# Changes to a minibinder against CutA

The target is the divalent-cation tolerance protein CutA from Methanomicrobiales.

Target sequence: MEKNKAGGAPEICVILSTVPPALSAALAKSLLEKNLAACVNITTVRSLYRWKGECCDDEEHLLIIKTRRVLADAVMQALREEHPYEVPEIIVLPVTAGHAPYLGWVHEETNGS

Starting binder sequence: GLTMSEITYLAARLFRGKFSRKEAQRFIRLFEERMEEFLRENGAEAFDDTARREAEMERIAREVFEEVLASR

Structure prediction before any mutation:
């Protein structure tokens, strides 16, 4: 039984990206205004990572971007064009199931432009 | 109308892809400090003209960017 597909409805995905805290709201708003995302959750994260031989420990914001699978490339390109980092975190996760009315809403909000 | 968050976002885009994570946070902190100082010294009317606002934002962003690079 298909959980988030009925009659050919597009698949939904989540895209994760981390950004400096000061930039998160504006970047999220940009994606929403372009109809590239239906929703962007923003949360504070503590990022520990190795970079050029050093162990780094920074505060960032994580963007949790909900959109249609067919828009994933466009979202990634928009993030690349606007992201301050040399090597930004941008990863795509497929949504394999979800609450059908919510997934339908994501489809509606990204298909009307 | 632009908020400081929106101004900072536009300034950071001038140098997109140019920063380590630490450099980006330093750029943002310095830029916002300098932009706030500029507005205190010149008043909000300094940004009534869109062209003047963009020129001053770019000048400050470039100065801060060069300062961040100098600390490499």
């Amino acid at each position: 039984m298909e959980k988030n597909k009925a009659g050919g409805a597009p698949e939904i995905c989540v895209i994760l990206s981390t950004v400096p805290p000061a930039l998160s709201a504006a970047l999220a708003k940009s994606l929403l205004e372009k109809n590239l995302a239906a929703c962007v959750n923003i949360t504070t994260v503590r990022s520990l990572y190795r970079w050029k031989g050093e162990c780094c420990d920074d505060e960032e914001h994580l963007l949790i971007i909900k959109t249609r699978r067919v828009l994933a490339d466009a979202v990634m390109q928009a993030l690349r064009e606007e992201h301050p980092y040399e090597v930004p975190e941008i990863i795509v996760l497929p949504v394999t199931a979800g609450h059908a009315p919510y997934l339908g809403w994501v489809h509606e909000e990204t298909n009307g432009s | 109308g632009l908020t400081m968050s929106e101004i900072t976002y536009l300034a950071a885009r001038l140098f997109r892809g140019k920063f380590s994570r630490k450099e980006a946070q330093r750029f943002i902190r310095l830029f916002e400090e300098r932009m706030e100082e500029f507005l205190r010294e010149n008043g909000a009317e300094a940004f009534d003209d869109t062209a003047r606002r963009e020129a001053e934002m770019e000048r400050i962003a470039r100065e801060v960017f060069e300062e961040v690079l100098a600390s490499r």

The structures and binding outcomes here are all computed predictions, with no measurements behind them.

1. If we introduce R16->M/K22->E into the binder, we see much looser predicted binding. In the starting design, our baseline, loop residue R16 hydrogen-bonds to the backbone of target E81, and K22 in helix 2 forms a salt bridge with target D58. The candidate has no reliable placement. A glutamate facing D58 may be repelled, but the two changes cannot be separated.

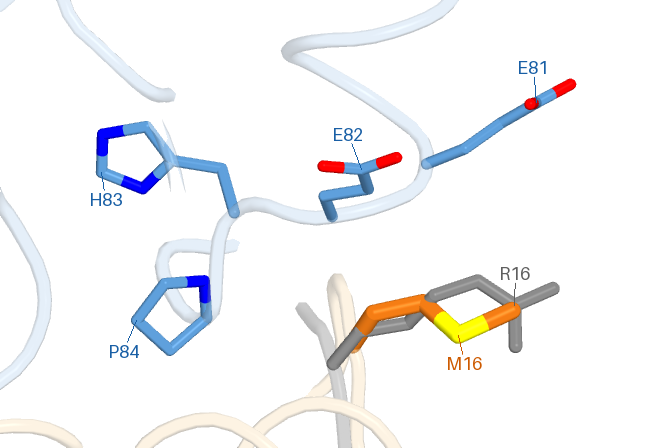
R16->M near target E81 and E82, with the old side chain gray, the new one orange and target residues blue. In every panel, a dashed line is a polar contact in that particular model; the text counts only contacts that most of the models share.

2. The binder carrying R16->A is predicted to outperform the baseline. Alanine gives up the contacts with target E81 and rests against target E82. The arginine's hydrogen bond is evidently dispensable, and a small side chain may fit this loop more comfortably. This candidate becomes the baseline.

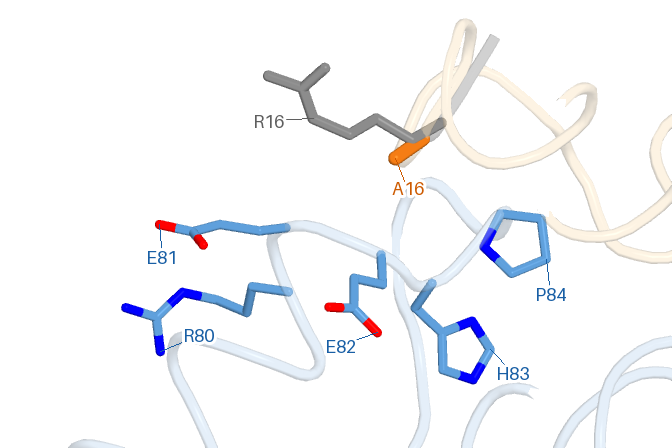
R16->A beside target E81, E82 and H83.

3. In the screen, Y9->A/F19->M is predicted to weaken binding sharply. Binder Y9, in helix 1, lies against target A26 and L27 and hydrogen-bonds to E82. Binder F19, in the loop, touches target P84 and makes backbone hydrogen bonds with P84 and E86. Without both rings no convincing complex emerges, perhaps because too much packing is lost.

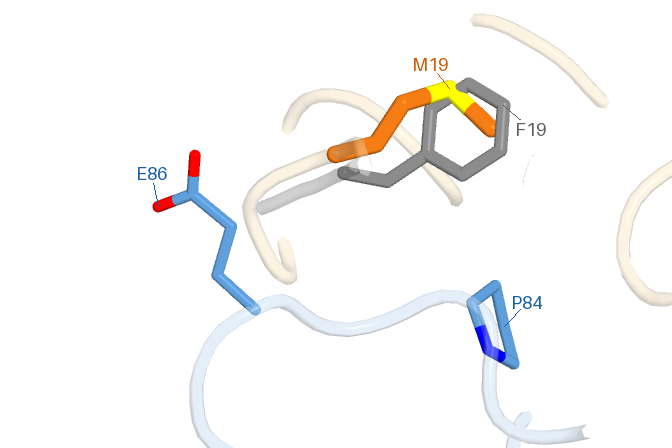
F19->M beside target P84 and E86.

4. If you make Y9->A/G17->D, predicted binding drops steeply. Besides removing the tyrosine ring again, this replaces a loop glycine whose backbone pairs with that of target H83 and P84. There may be little room for aspartate, though the candidate's position is too uncertain to tell, and either change could be responsible.

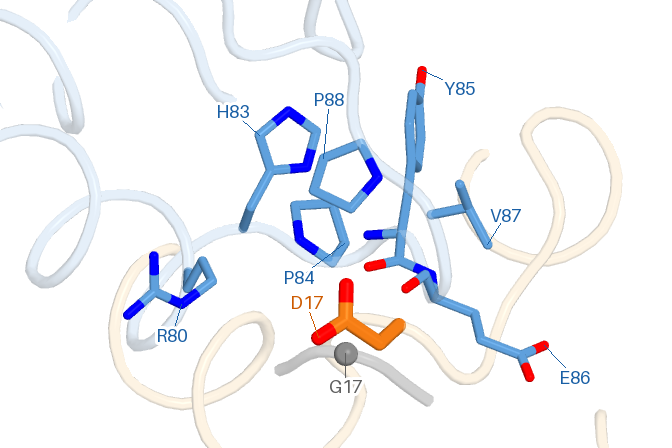
G17->D, overlaid on the earlier design's pose, near target H83, P84 and E86.

5. With Y9->R/A12->M, we see looser binding in the model. Binder R9 forms a salt bridge with target E82 but lacks the tyrosine's contact with L27, while M12, a turn along the helix, reaches target P84 as well as L23. Binder S5 gains a hydrogen bond to the backbone of target A22, and binder I28 loses target L23. The new contacts apparently do not repay the lost hydrophobic packing.

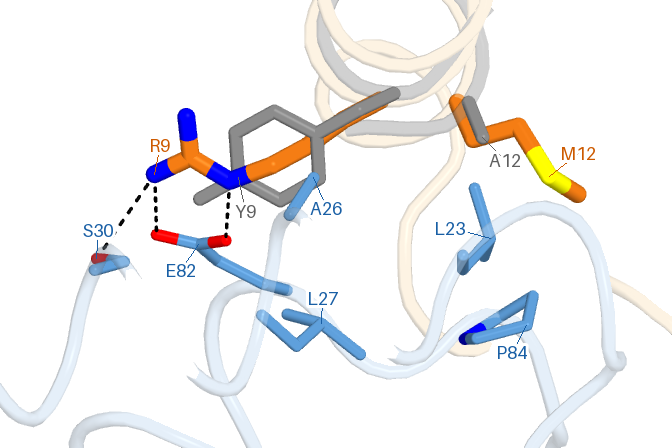
Y9->R/A12->M among target L23, L27, E82 and P84.

6. The candidate carrying K18->M/F19->Y/K22->L falls far short of the baseline in predicted binding. Binder K18 and F19 both make backbone hydrogen bonds to target P84, and leucine cannot keep K22's salt bridge with target D58. The modelled complex is too doubtful to show which change does the harm.

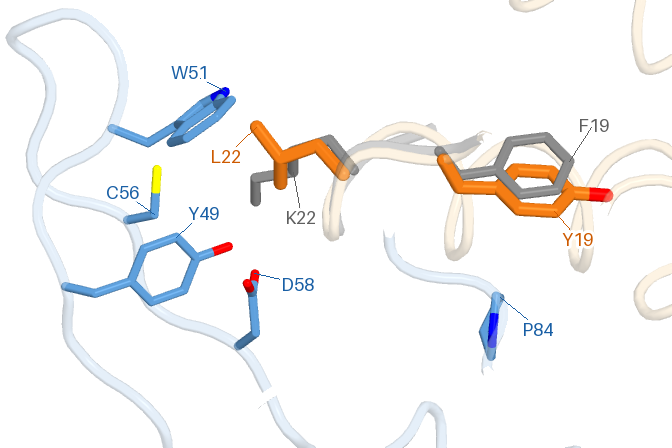
F19->Y/K22->L with target C56, D58 and P84.

7. The changes K18->F/S20->W/Q25->K are predicted to weaken binding greatly. In the baseline, binder S20 only grazes target W51 and Y85, as binder Q25 does target D58 and E59. Two new aromatic rings might distort the loop where it pairs with target P84, but there is no trustworthy structure to check this against.

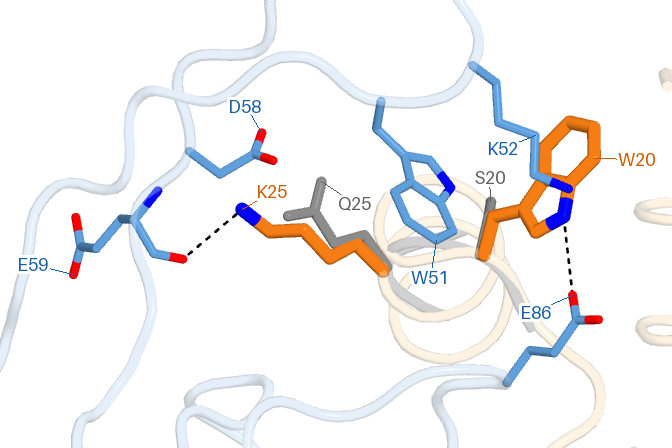
S20->W/Q25->K near target W51, D58 and E59.

8. Make Y9->E/K18->I, and computed binding goes down a long way, leaving no well-defined complex. Glutamate would put a negative charge beside target E82 and remove the ring from target A26 and L27. That is a plausible cause, although branched isoleucine could also disturb the loop's backbone bond to target P84.

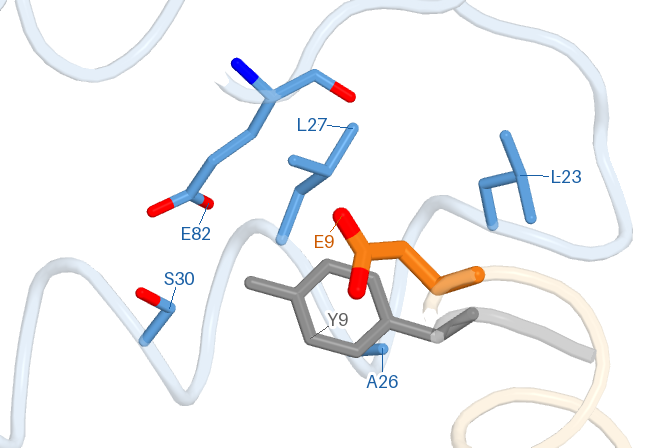
Y9->E facing target A26, L27 and E82.

9. If we introduce Y9->K alone, predicted binding loosens. Lysine still touches target A26 and L27 and makes a salt bridge with E82, while binder I28 loses target A22. This isolates position 9 and suggests that a complementary charge is worth less here than a broad, rigid ring.

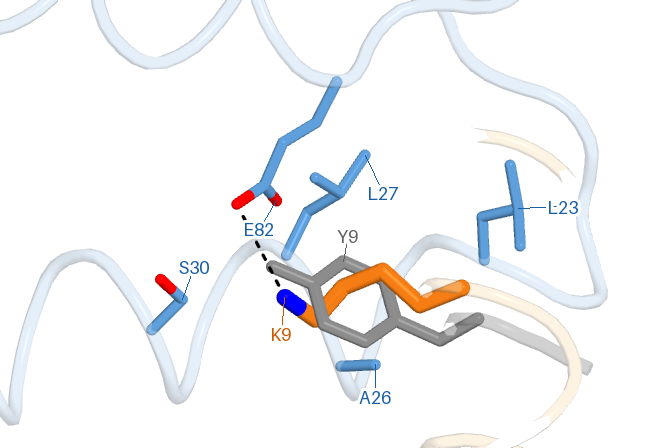
Y9->K next to target A26, L27 and E82.

10. The binder carrying G17->A/K22->L is predicted to underperform the baseline by a wide margin. It adds a methyl group where the loop meets target H83 and P84, and removes the charge paired with target D58. Crowding at the glycine is possible, but the binder cannot be placed with confidence and neither change is tested alone.

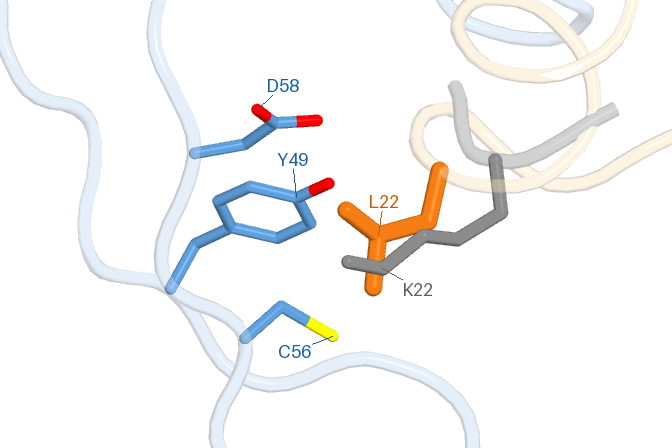
K22->L near target Y49, C56 and D58.

11. In the calculations, R13->I/F19->Y/I28->A weakens binding severely. Three contact points change together: binder R13 against target E82, F19 against target P84, and I28 against target P20, A22 and L23. Trimming the isoleucine in helix 2 could leave a hydrophobic gap, though no dependable binding mode emerges to confirm it.

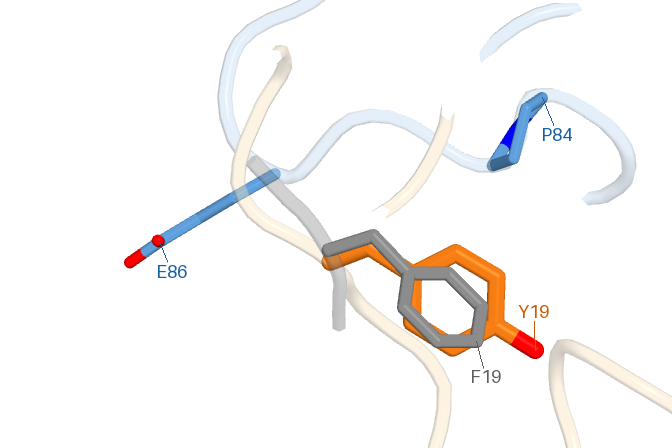
F19->Y alongside target P84 and E86.

12. If you make R21->Y, modelled binding goes down. Early in helix 2, the arginine lies against target Y49 and Y85 and forms a salt bridge with E60. Tyrosine keeps those neighbours and adds target D58, but loses the bridge. A bulky neutral ring seems to offer too little in exchange beside these acidic residues.

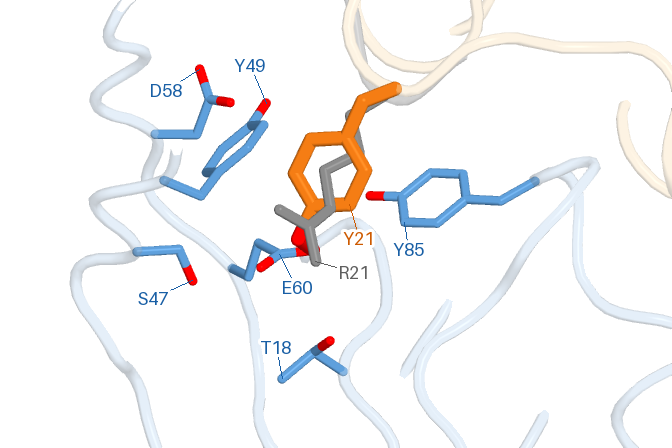
R21->Y among target Y49, D58, E60 and Y85.

13. With A12->V/R13->I in helix 1, we see looser predicted binding. Valine touches target P84 in addition to L23, and isoleucine stays against target E82. Binder S5, S20 and Q25 gain contacts, while I28 loses target A22. These contacts do not readily explain the decline, though removing a positive charge near E82 may contribute.

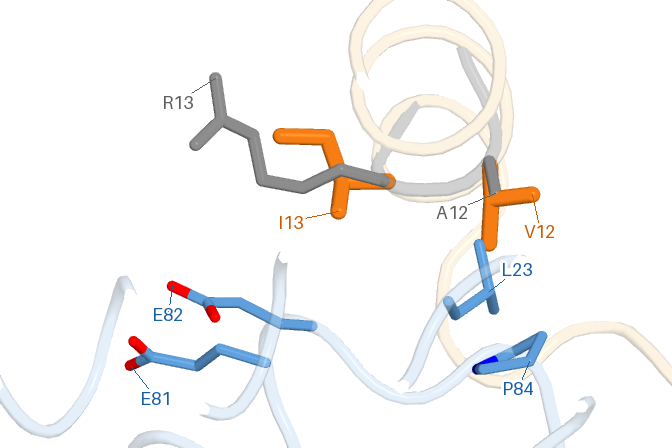
A12->V/R13->I with target L23, E82 and P84.

14. The candidate carrying S5->N/M57->I beats the baseline in predicted binding. Binder position 5, in helix 1, only brushes target A22 before and after, and position 57, in helix 4, makes no lasting contact with the target. The contacts leave the gain unexplained. Both changes join R16->A in the baseline.

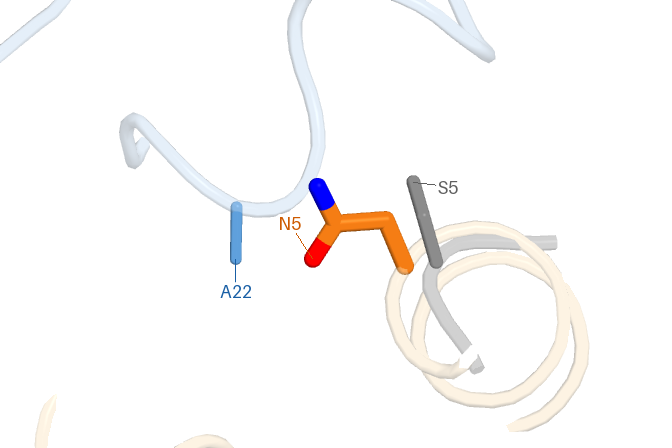
S5->N beside target A22.

15. In the screen, A16->P/F19->P/L69->R is predicted to weaken binding drastically, and the binder's placement becomes uncertain. Proline restricts the backbone and has no amide hydrogen to donate, so it could disrupt the bonds from binder position 19 to target P84 and E86. The second proline, by target E82, or the new charge in helix 4, off the interface, may also matter.

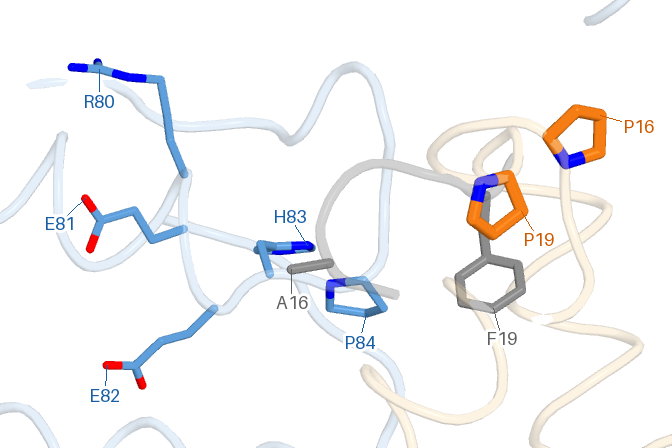
A16->P/F19->P along target E82, H83 and P84.

16. Make A12->S/R21->S, and expected binding falls. Binder S12 still touches target L23, but brings a hydroxyl to a hydrophobic contact. Binder S21 hydrogen-bonds to target D58 and Y85 while giving up Y49 and the salt bridge with E60. The new hydrogen bonds appear insufficient to cover these costs.

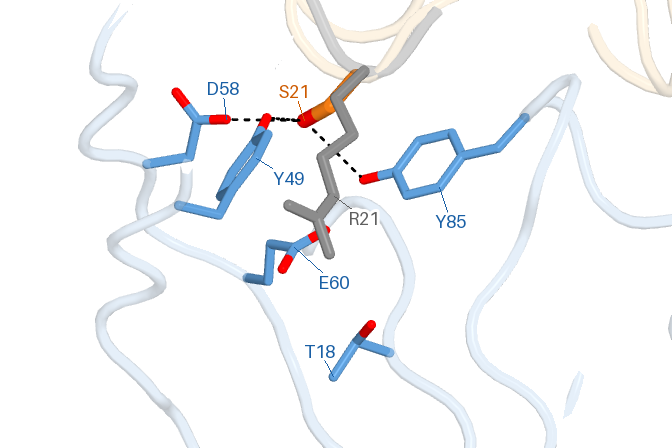
R21->S near target Y49, D58, E60 and Y85.

17. If we introduce Y9->A/S20->P, the model gives far looser binding. Binder A9 only skims target L23 and A26, losing L27 and E82, and binder K22 loses its bridge to target D58. The proline keeps target W51 and adds E86, and binder Q25 hydrogen-bonds to the backbone of target E59. The missing ring is a likely cause, since every candidate with Y9->A fares badly, though always alongside another change.

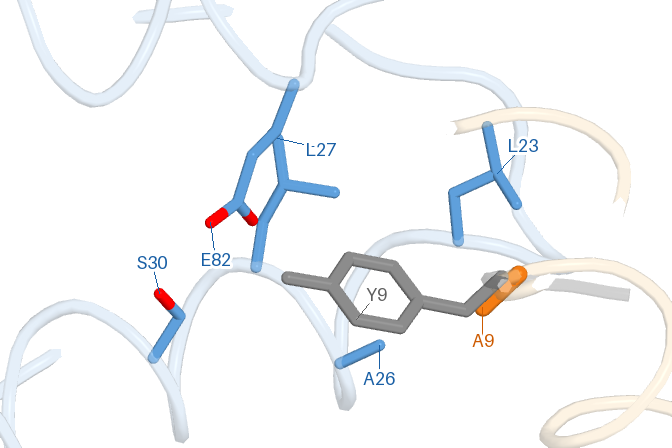
Y9->A opposite target L23, A26, L27 and E82.

18. The binder carrying Y9->F/R21->P/Q25->R is predicted to outperform the baseline. Phenylalanine loses the hydrogen bond but keeps a ring against target A26, L27 and E82 and reaches S30, while binder R13 now forms a salt bridge with E82. Proline, often well tolerated at the start of a helix, retains target Y49 and Y85 without the E60 bridge. Binder R25 takes over the bridge to target D58 from K22, which also leaves target C56. Preserved packing with rearranged charge pairs may explain the gain, but no single change can be credited. All three enter the baseline.

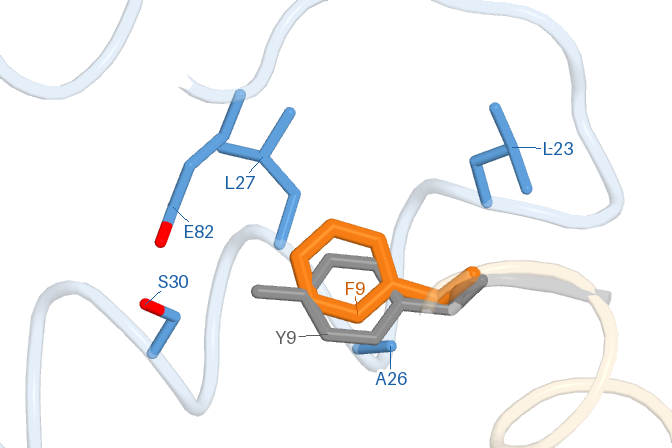
Y9->F with target A26, L27, S30 and E82.

19. The changes L10->Q/E32->Q are predicted to strengthen binding. Binder position 10, in helix 1, has no persistent target contact, and position 32, in helix 2, just grazes target A22 with either side chain. Binder A24 loses its contact with target P84, so the interface offers no clear reason for the gain. Both changes are kept.

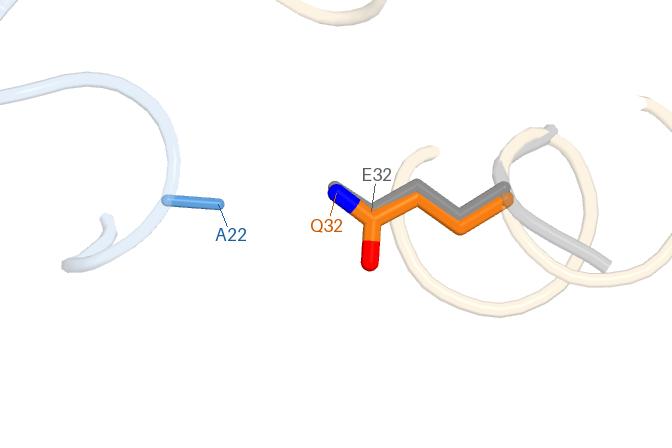
E32->Q near target A22.

Candidate 19 is the best design overall, carrying S5->N/Y9->F/L10->Q/R16->A/R21->P/Q25->R/E32->Q/M57->I. It is predicted to bind far better than the starting design, and its interface is modelled with confidence.

Final binder sequence: GLTMNEITFQAARLFAGKFSPKEARRFIRLFQERMEEFLRENGAEAFDDTARREAEIERIAREVFEEVLASR

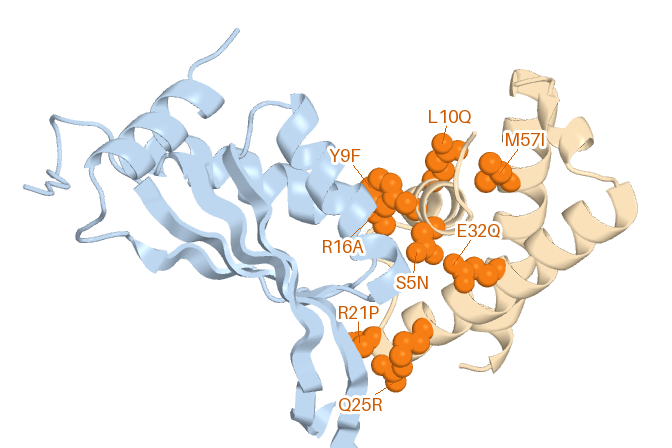
The final complex, with the target pale blue, the binder pale orange and side chains that differ from the start as orange spheres.

In helix 1 of the binder, the predictions favor an aromatic ring at position 9 against target A26 and L27; its hydroxyl appears unnecessary. Around it, binder T8 and a small A12 cover target L23, while binder E6 and R13 pair with target K29 and E82, respectively.

In the binder's loop, they favor alanine over arginine at 16 and an intact G17, K18 and F19, whose backbone bonds to target H83, P84 and E86. Every candidate altering those three residues fares far worse, although each carries more than one change.

In helix 2, the favored arrangement has binder P21 against target Y49 and Y85, a positive side chain such as R25 within reach of target D58, and hydrophobic I28 on target P20 and L23. The predictions argue against charge at binder position 9 and tyrosine at 21. Less directly, they discourage alanine at 9, replacing A12 or K22, and putting proline or extra bulk in the loop. Positions with little or no target contact also deserve attention, since changes there can improve predicted binding.